# Shaping an antibody Fv against a PmrD domain protein

The target is a signal transduction protein PmrD domain-containing protein from Yersiniaceae, possibly just one domain of it.

Target sequence: MEWRVIDSVVCPRSNMTFVCVISSKNLKLIVWTTTTLKLKSGDRLLPTRTGYQLNRNPDQVINVVNATPFRPRLWQILLQNRPGRDMRLSDTDALWF

Starting Fv: VH: DVQLQESGPSLVKPSQTLSLTCSVTGDISTVDYWSWIRKFPGNRLEYMGFVDQDGDSDYNPSLKSRISITRDTSKNQYYLDLNSVTTEDTATYYCANDELDYWGQGTLVTVSA VL: DIVLTQSPATLSVTPGNSVSLSCRASQSVRHSLHWYQQKSHESPRLLIKYVNIRLSGIPSRFSGSGSGTDFTLSINSVETEDFGMYFCQQILYVITTFGGGTKLEIK

This is the structural model for those sequences.
């Protein structure tokens, strides 16, 4: 299943990137990645054995740390990436419940 | 697919409470919260607020002291109560899902003495 | 509050011609912008999600572009069924706001 990037946000302290993606069947996820590749709206991600292939380029693969269902209020919190706020894997339980 | 239908009175007197019901059917498993929206006679749309699966609500600040949105999980029904209405609350009221891709048909409510 | 300003308020067009409808946000909404069509006596119909994702069943003559604060809905070769109201909506926040609308009418 191919995913289309809607938007992404980087936590500057942890360098975790949270990527909002949508499928052709209107399923949405938040994908967690530590990639250094730049992601932009409209980019396409295709799952492979080694990660998600960016825009069908086999040399550009992002690692997936986690993929969670989209929650509108959680996404709003992530986009509010406030100064000094650090989003880490240990913080995820507080954001998902 | 999700189907929504608004019901309630079409005429309400000033100072009374406007009460509407949204009845929902279909596959609601992916819906995070349920919305109320209104459209004024001048074609202006206003998002009023929502209630989520846990019964938590949040509202447009313009309505914050007068509005209540609640639910009955056993009936898949969602309720709008708007207190102390005036003629400026005359509008077509819609319920919708969280991402506003499914809307009810709307119900016109007139506030008149 | 994020204010969405749509222009023009009314757009008169001869069927077959192309048009562009503008939506400007008072602050960045990133890519969280939707477009709706509403005809008389109907509920709003979502056309485009997230700037440029056309919903199933929406004709390819509809397209969207923009980011941040400036957004455009384009209708290539307007057909008679396209006349009506068009609204933009920011969905950056759950308590969302709508633009004031553009009325598309026959010239």
């Amino acid at each position: 299943m191919e995913w289309r990037v809607i938007d992404s946000v980087v936590c500057p302290r942890s360098n975790m990137t949270f990527v909002c993606v949508i499928s052709s069947k209107n399923l949405k996820l938040i994908v967690w990645t530590t990639t250094t590749l730049k992601l932009k709206s409209g980019d396409r991600l295709l799952p492979t054995r080694t990660g998600y292939q960016l825009n069908r380029n086999p040399d550009q693969v992002i690692n997936v740390v986690n993929a969670t269902p989209f929650r509108p209020r959680l996404w709003q919190i992530l986009l509010q990436n406030r100064p000094g706020r650090d989003m880490r894997l240990s913080d995820t339980d507080a954001l998902w419940f | 697919d999700v189907q929504l239908q608004e019901s309630g009175p079409s005429l309400v007197k000033p100072s009374q409470t406007l009460s509407l019901t949204c009845s929902v059917t279909g596959d609601i498993s992916t819906v995070d919260y349920w919305s109320w929206i209104r459209k004024f006679p001048g074609n202006r749309l206003e998002y009023m607020g929502f209630v989520d699966q846990d019964g938590d609500s949040d509202y447009n600040p313009s309505l914050k002291s007068r509005i209540s949105i609640t639910r009955d999980t056993s009936k898949n029904q969602y309720y709008l109560d708007l207190n102390s209405v005036t003629t400026e609350d005359t509008a077509t009221y819609y319920c919708a899902n969280d991402e506003l891709d499914y809307w009810g048909q709307g119900t016109l409510v007139t506030v008149s003495a | 509050d994020i204010v969405l300003t749509q222009s023009p308020a009314t757009l008169s067009v001869t069927p077959g011609n192309s048009v562009s409808l503008s939506c400007r946000a008072s602050q960045s909404v990133r890519h969280s912008l939707h477009w709706y069509q509403q005809k008389s006596h109907e509920s709003p119909r979502l056309l485009i999600k997230y700037v440029n994702i056309r919903l199933s069943g929406i004709p390819s003559r509809f397209s969207g572009s923009g980011s941040g604060t400036d957004f455009t809905l384009s209708i290539n070769s307007v057909e008679t069924e396209d006349f009506g109201m068009y609204f933009c909506q920011q969905i950056l926040y759950v308590i969302t706001t709508f633009g004031g609308g553009t009325k598309l009418e026959i010239k």

HC and LC mark the binder's heavy and light chains, and residues without a chain label belong to the target. Numbering runs sequentially along each chain and follows no antibody scheme.

The site has a strand region and a helical region. On the strands, hydrophobic I6 and I22 are accompanied by charged R4, D7 and K28. The starting Fv meets them mostly with its light chain, while HC E99 pairs with K28. The helical region includes P72, R73, Q76, L79 and Q80, with R71 in the preceding loop. Here heavy-chain aspartates pair with the arginines, and CDR-L3 rests against R73 and L79.

Each trial mutates the incumbent, the best design so far. All structures and outcomes express how a predictive model sees the interface; none is a laboratory measurement.

## Trial 1: HC Y33K, HC D52Q, LC I53K

With HC Y33K, HC D52Q and LC I53K, the modelled interface deteriorates sharply. In the incumbent, HC Y33 grazes P72, HC D52 forms a salt bridge with R73, and LC I53 in CDR-L2 lies against R4, I6 and I22. The variant cannot be placed reliably. Adding lysines and removing an acid near target arginines plausibly creates repulsion, though no single mutation can be blamed.

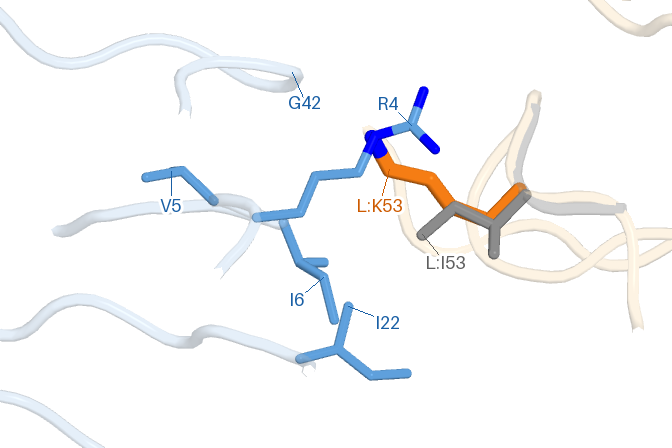
LC I53K laid onto the earlier pose, with the old side chain gray, the new one orange, and target residues including R4, I6 and I22 blue. Dashes in these pictures mark polar contacts in a single prediction; the text follows the consensus of the predictions, so the two can differ.

## Trial 2: LC R30N, LC N52T, LC I53L

Combining LC R30N, LC N52T and LC I53L sends computed binding far down. LC R30 in CDR-L1 normally pairs with D7, hydrogen-bonds to the S8 backbone and touches L79. LC N52 hydrogen-bonds to R4, beside the patch LC I53 covers. No dependable pose emerges. Short, neutral asparagine is a poor substitute for arginine, but the CDR-L2 changes may contribute too.

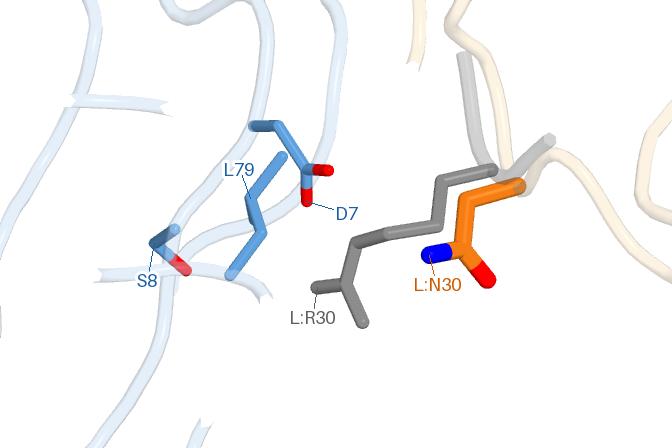
LC R30N laid onto the earlier pose, with D7, S8 and L79.

## Trial 3: LC L92Y

The mutation is LC L92Y, and the modelled interface improves. Leucine at this CDR-L3 position contacts L79. Tyrosine keeps that contact, extends to Q80 and adds a backbone hydrogen bond there, suggesting that a broad ring suits this helix surface. Elsewhere, HC D52 settles against R73 and HC E99 against F70, while HC D32 eases off P72. LC L92Y is carried forward.

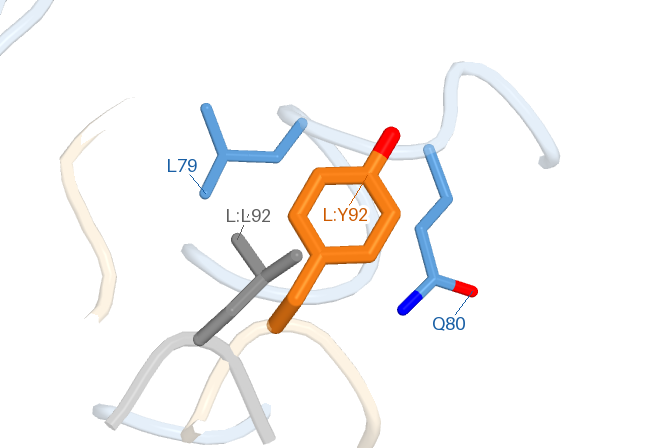
LC L92Y with L79 and Q80.

## Trial 4: HC D32N

After HC D32N, computed binding goes down steeply. This CDR-H1 aspartate only brushes R71, P72, R73 and S90 in the incumbent; the asparagine, in a shifted pose, brushes K28 and F70. HC D52 loses its salt bridge to R73, although HC D54 now pairs with R71 and HC D58 with R73. The charge may help orient the Fv even without a firm contact.

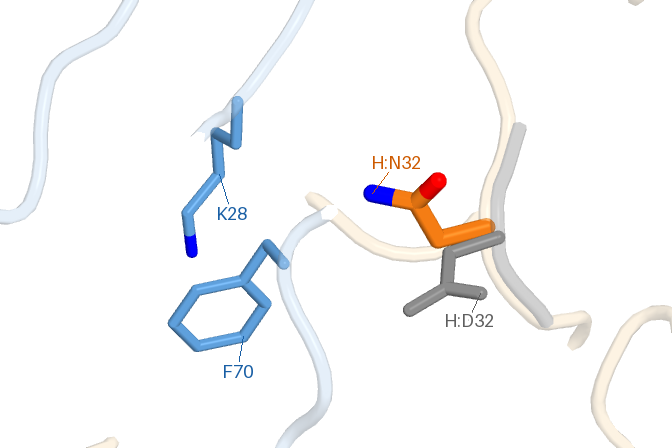
HC D32N with K28 and F70, the old binder laid onto the new pose.

## Trial 5: HC Y33D, LC V94L

When HC Y33D joins LC V94L, the modelled interface deteriorates. The HC Y33 ring leans on R73, whereas aspartate finds no lasting partner. In CDR-L3, LC L94 still meets R73 but gives up valine's packing and backbone hydrogen bond with Q76. Either loss along the helix could account for the result, and neither mutation is kept.

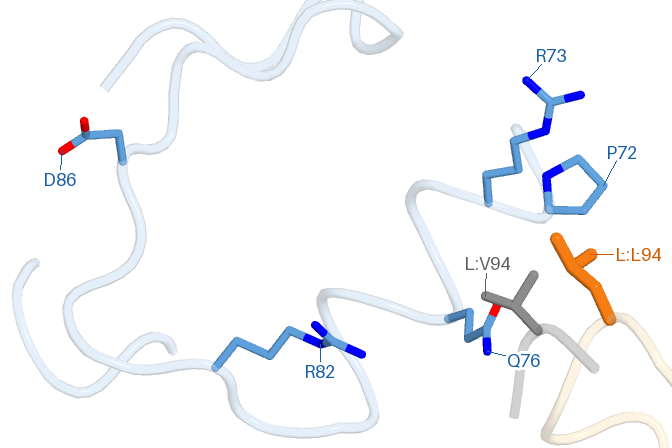
LC V94L with nearby P72, R73 and Q76.

## Trial 6: HC S57H, LC V94I

HC S57H and LC V94I leave computed binding about level. Neither serine nor histidine at HC 57, in CDR-H2, engages the target steadily. LC I94 preserves packing against R73 and Q76 without the backbone hydrogen bond, so a slightly larger aliphatic group seems acceptable. The incumbent stays.

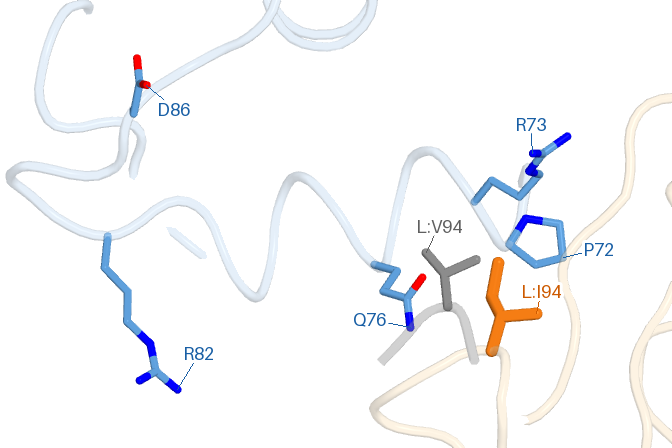
LC V94I with nearby P72, R73 and Q76.

## Trial 7: LC R30Q, LC I91S

With LC R30Q and LC I91S, computed binding goes down. Glutamine reduces the D7 salt bridge to a hydrogen bond and loses the S8 backbone. LC S91 retains the backbone hydrogen bond to Q76, an interaction that needs no particular side chain. New contacts from LC H31 to D7 and LC K49 to N26 do not compensate. The missing positive charge is the likelier cause, although it is not tested alone.

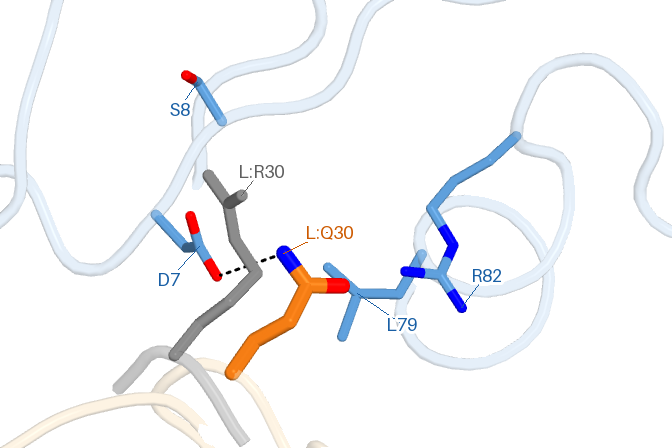
LC R30Q with D7, S8, L79 and R82.

## Trial 8: HC D52S, LC Y50D, LC Y92F

Under HC D52S, LC Y50D and LC Y92F, the modelled interface holds roughly steady. HC S52 forfeits the R73 salt bridge, while LC D50 gains one with K28 and still touches I6, so loss and gain may cancel. LC F92 reproduces tyrosine's contacts with L79 and Q80, suggesting that the hydroxyl is dispensable there. None of these mutations is adopted.

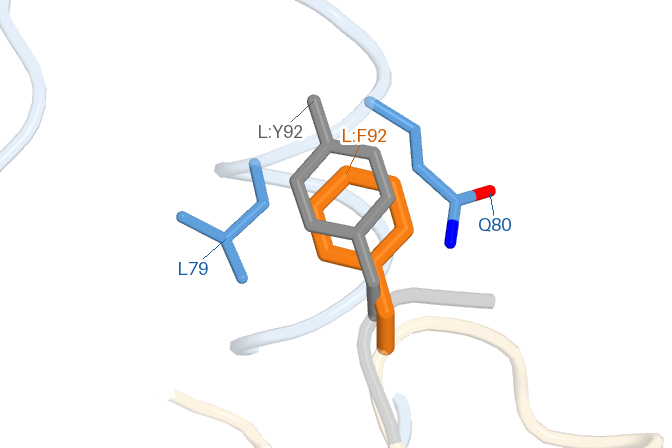
LC Y92F with L79 and Q80.

## Trial 9: HC D98Y, HC E99D

HC D98Y and HC E99D alter CDR-H3 together, and computed binding goes up. Tyrosine takes over the P72 contact, and aromatic rings generally sit well against proline. The shorter HC D99 keeps the K28 salt bridge but releases F70 and P72.

The pose also shifts: HC Y33 moves from R73 to P72, HC D58 pairs with R73, LC Y50 hydrogen-bonds to K28, and LC K49 no longer crowds that like-charged lysine. The benefit may lie in this wider rearrangement. Both mutations enter the incumbent.

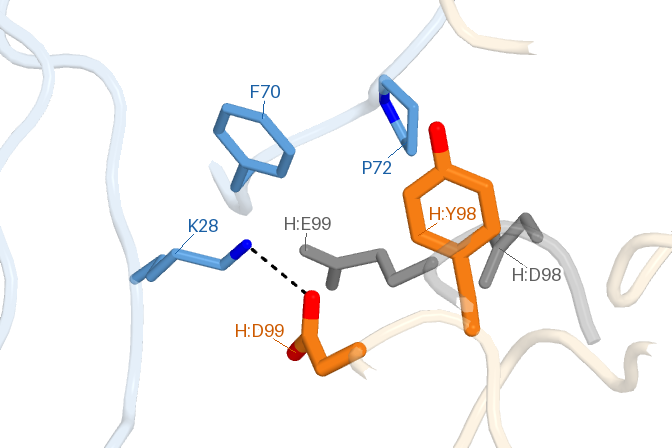
HC D98Y and HC E99D with K28, F70 and P72.

## Trial 10: LC H31S

LC H31S makes little difference to computed binding. Histidine in CDR-L1 rests against S41, whereas the smaller serine only skims I6 and S41. That loop contact appears to contribute little, and the incumbent keeps its histidine.

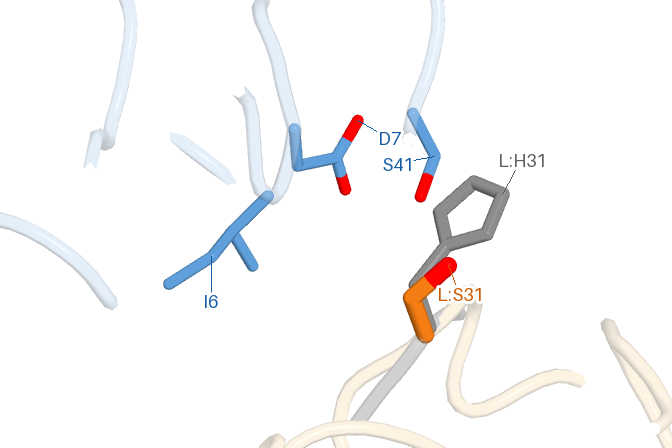
LC H31S with I6, D7 and S41.

## Trial 11: LC Y50L

On introducing LC Y50L, the modelled interface deteriorates severely. This CDR-L2 tyrosine lies against I6 and K28 and hydrogen-bonds to the lysine; the leucine variant has no trustworthy pose. Aspartate is tolerated here in trial 8, albeit alongside other mutations. The position may therefore need a polar partner for K28, which leucine cannot supply.

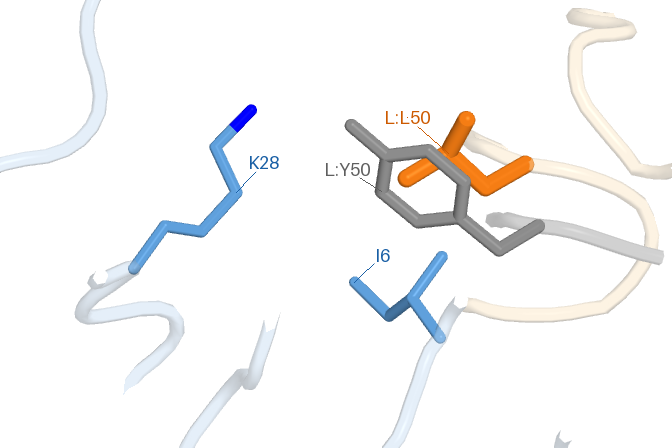
LC Y50L with I6 and K28.

## Trial 12: LC V94L

Tried alone, LC V94L leaves computed binding essentially unchanged. Leucine matches valine's contacts with P72, R73 and Q76, including the backbone hydrogen bond, though LC Y93 slips off Q76. This points toward HC Y33D as the problem in trial 5, with the caveat that the incumbent has since changed. Valine stays.

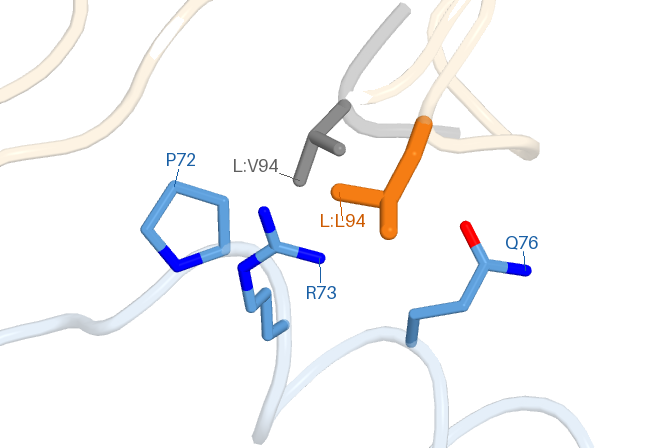
LC V94L with P72, R73 and Q76.

## Trial 13: HC D58W

HC D58W drives computed binding far down. It removes a CDR-H2 salt bridge to R73, and the complex can no longer be modelled with confidence. Earlier incumbents manage without that bridge, so tryptophan's bulk may matter as well as the lost charge.

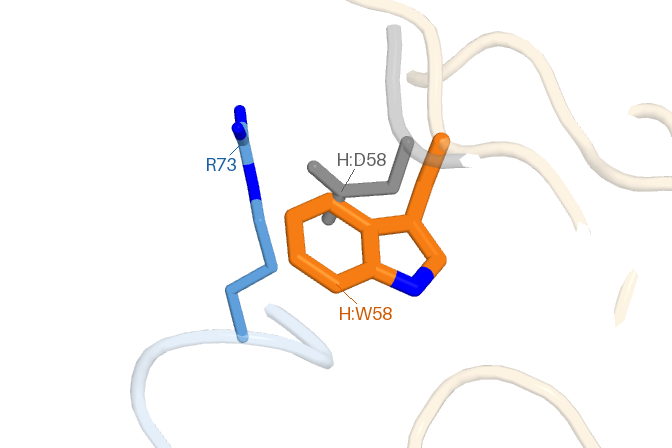
HC D58W with R73.

## Trial 14: HC Y33D, HC Y98D, HC D101E

With HC Y33D, HC Y98D and HC D101E, the modelled interface deteriorates greatly. The tyrosines' packing against P72 disappears, and HC E101 loses aspartate's faint contact with N26. In the shifted pose, HC D33 forms a salt bridge with R73, but HC D52 and HC D58 lose theirs, and LC K49 again approaches K28. A new ion pair has to be weighed against everything lost around it.

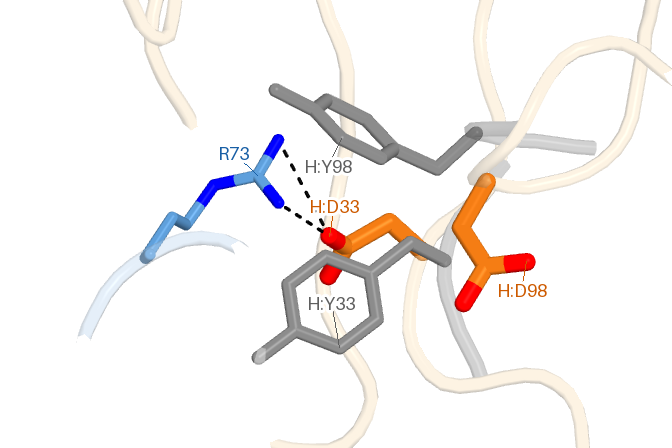
HC Y33D and HC Y98D with R73, the old binder laid onto the new pose.

## Trial 15: HC Y33R

Following HC Y33R, computed binding goes down sharply. The ring that covers P72 is gone, and no reliable pose remains. Repulsion from R71 and R73 is plausible, but variants carrying aspartate here also fare poorly, as does the one with lysine. Loss of aromatic packing is an explanation that fits them all.

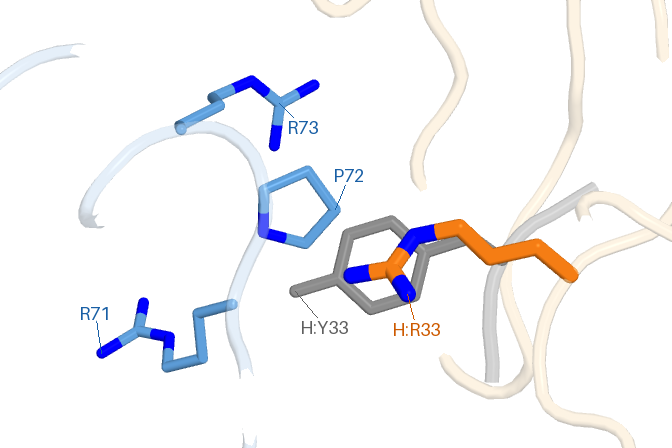
HC Y33R with R71, P72 and R73.

## Trial 16: HC F50E, HC D99G, LC Y92R

HC F50E, HC D99G and LC Y92R arrive together, and the modelled interface deteriorates drastically. They remove the ring against R73, the acid paired with K28 and the ring against L79, respectively. With the variant's placement uncertain and both regions of the site affected, the damage cannot be apportioned.

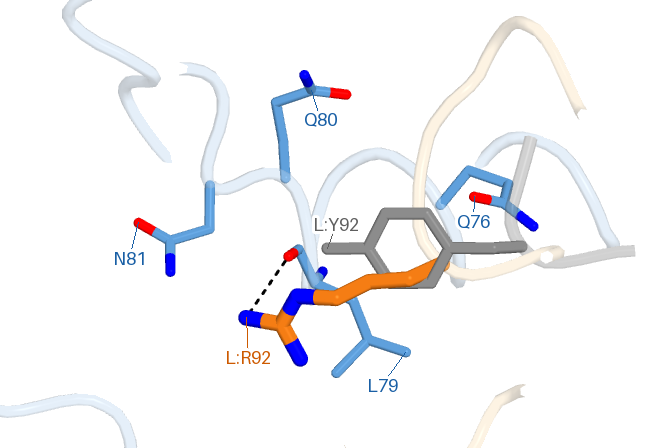
LC Y92R with Q76, L79, Q80 and N81.

## Trial 17: HC F50W, LC I53V

Pairing HC F50W with LC I53V takes computed binding a long way down. Tryptophan scarcely reaches R73, which phenylalanine contacts, and the salt bridge from HC D52 to R73 breaks. LC V53 settles against I22, where isoleucine makes only light contact, while LC K49 nears K28. The larger ring may disturb CDR-H2 around R73, though its effect is not isolated.

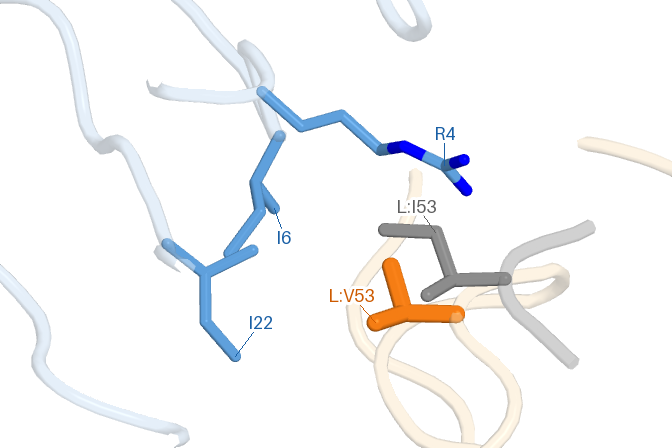
LC I53V with R4, I6 and I22.

## Trial 18: LC S32Y, LC N52D, LC V94L

With LC S32Y, LC N52D and LC V94L, the modelled interface improves. Neither LC S32 nor LC N52 has a steady partner in the incumbent. Now LC Y32 reaches from CDR-L1 to pack against D7 and L79 and hydrogen-bond to D7 and W75, while LC D52 forms a salt bridge with R4. HC Y33 and HC D52 gain contact with R73, although LC R30 releases the S8 backbone.

LC L94 keeps valine's contacts and is neutral alone in trial 12, so the gain probably comes from one or both of its companions. All three are kept.

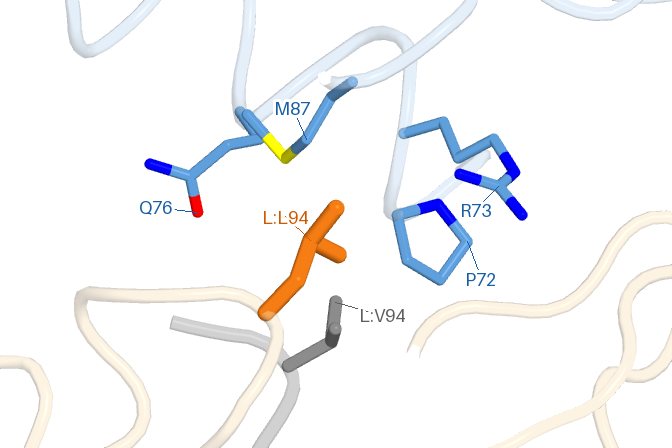
LC V94L with P72, R73, Q76 and M87.

## The resulting design

The best design is that of trial 18, whose computed binding is far above the starting Fv's. It carries HC D98Y, HC E99D, LC S32Y, LC N52D, LC L92Y and LC V94L, and its interface is predicted with confidence.

Final Fv: VH: DVQLQESGPSLVKPSQTLSLTCSVTGDISTVDYWSWIRKFPGNRLEYMGFVDQDGDSDYNPSLKSRISITRDTSKNQYYLDLNSVTTEDTATYYCANYDLDYWGQGTLVTVSA VL: DIVLTQSPATLSVTPGNSVSLSCRASQSVRHYLHWYQQKSHESPRLLIKYVDIRLSGIPSRFSGSGSGTDFTLSINSVETEDFGMYFCQQIYYLITTFGGGTKLEIK

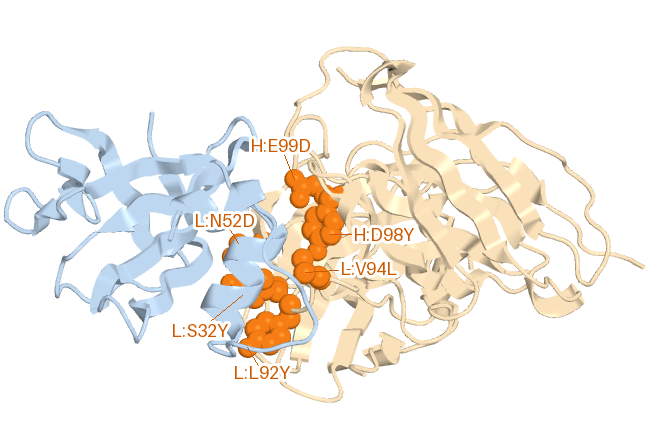
The whole final complex, with the target pale blue, the binder pale orange and side chains that differ from the start as orange spheres.

## What this target wants from a binder

Along the helical region, the predictions favor aromatic packing supported by acids. HC Y33 and HC Y98 cover P72, while HC Y33 and HC F50 flank R73 and HC D52 and HC D58 meet its charge. L79 suits a ring at LC 92, and LC Y32 links this region to D7. A medium-sized aliphatic residue serves at LC 94.

On the strands, they favor complementary charges: LC R30 for D7, an acid at HC 99 for K28 and probably one at LC 52 for R4. LC 50 does best with a side chain that touches I6 while offering K28 a polar partner. LC 31 and HC 57 appear more forgiving.

The predictions argue against charged replacements for HC Y33, asparagine at HC 32, leucine at LC 50 and tryptophan at HC 58. Less certainly, because those mutations come in groups, they also disfavor neutralizing LC R30, enlarging HC F50 and placing lysines near the target's arginines.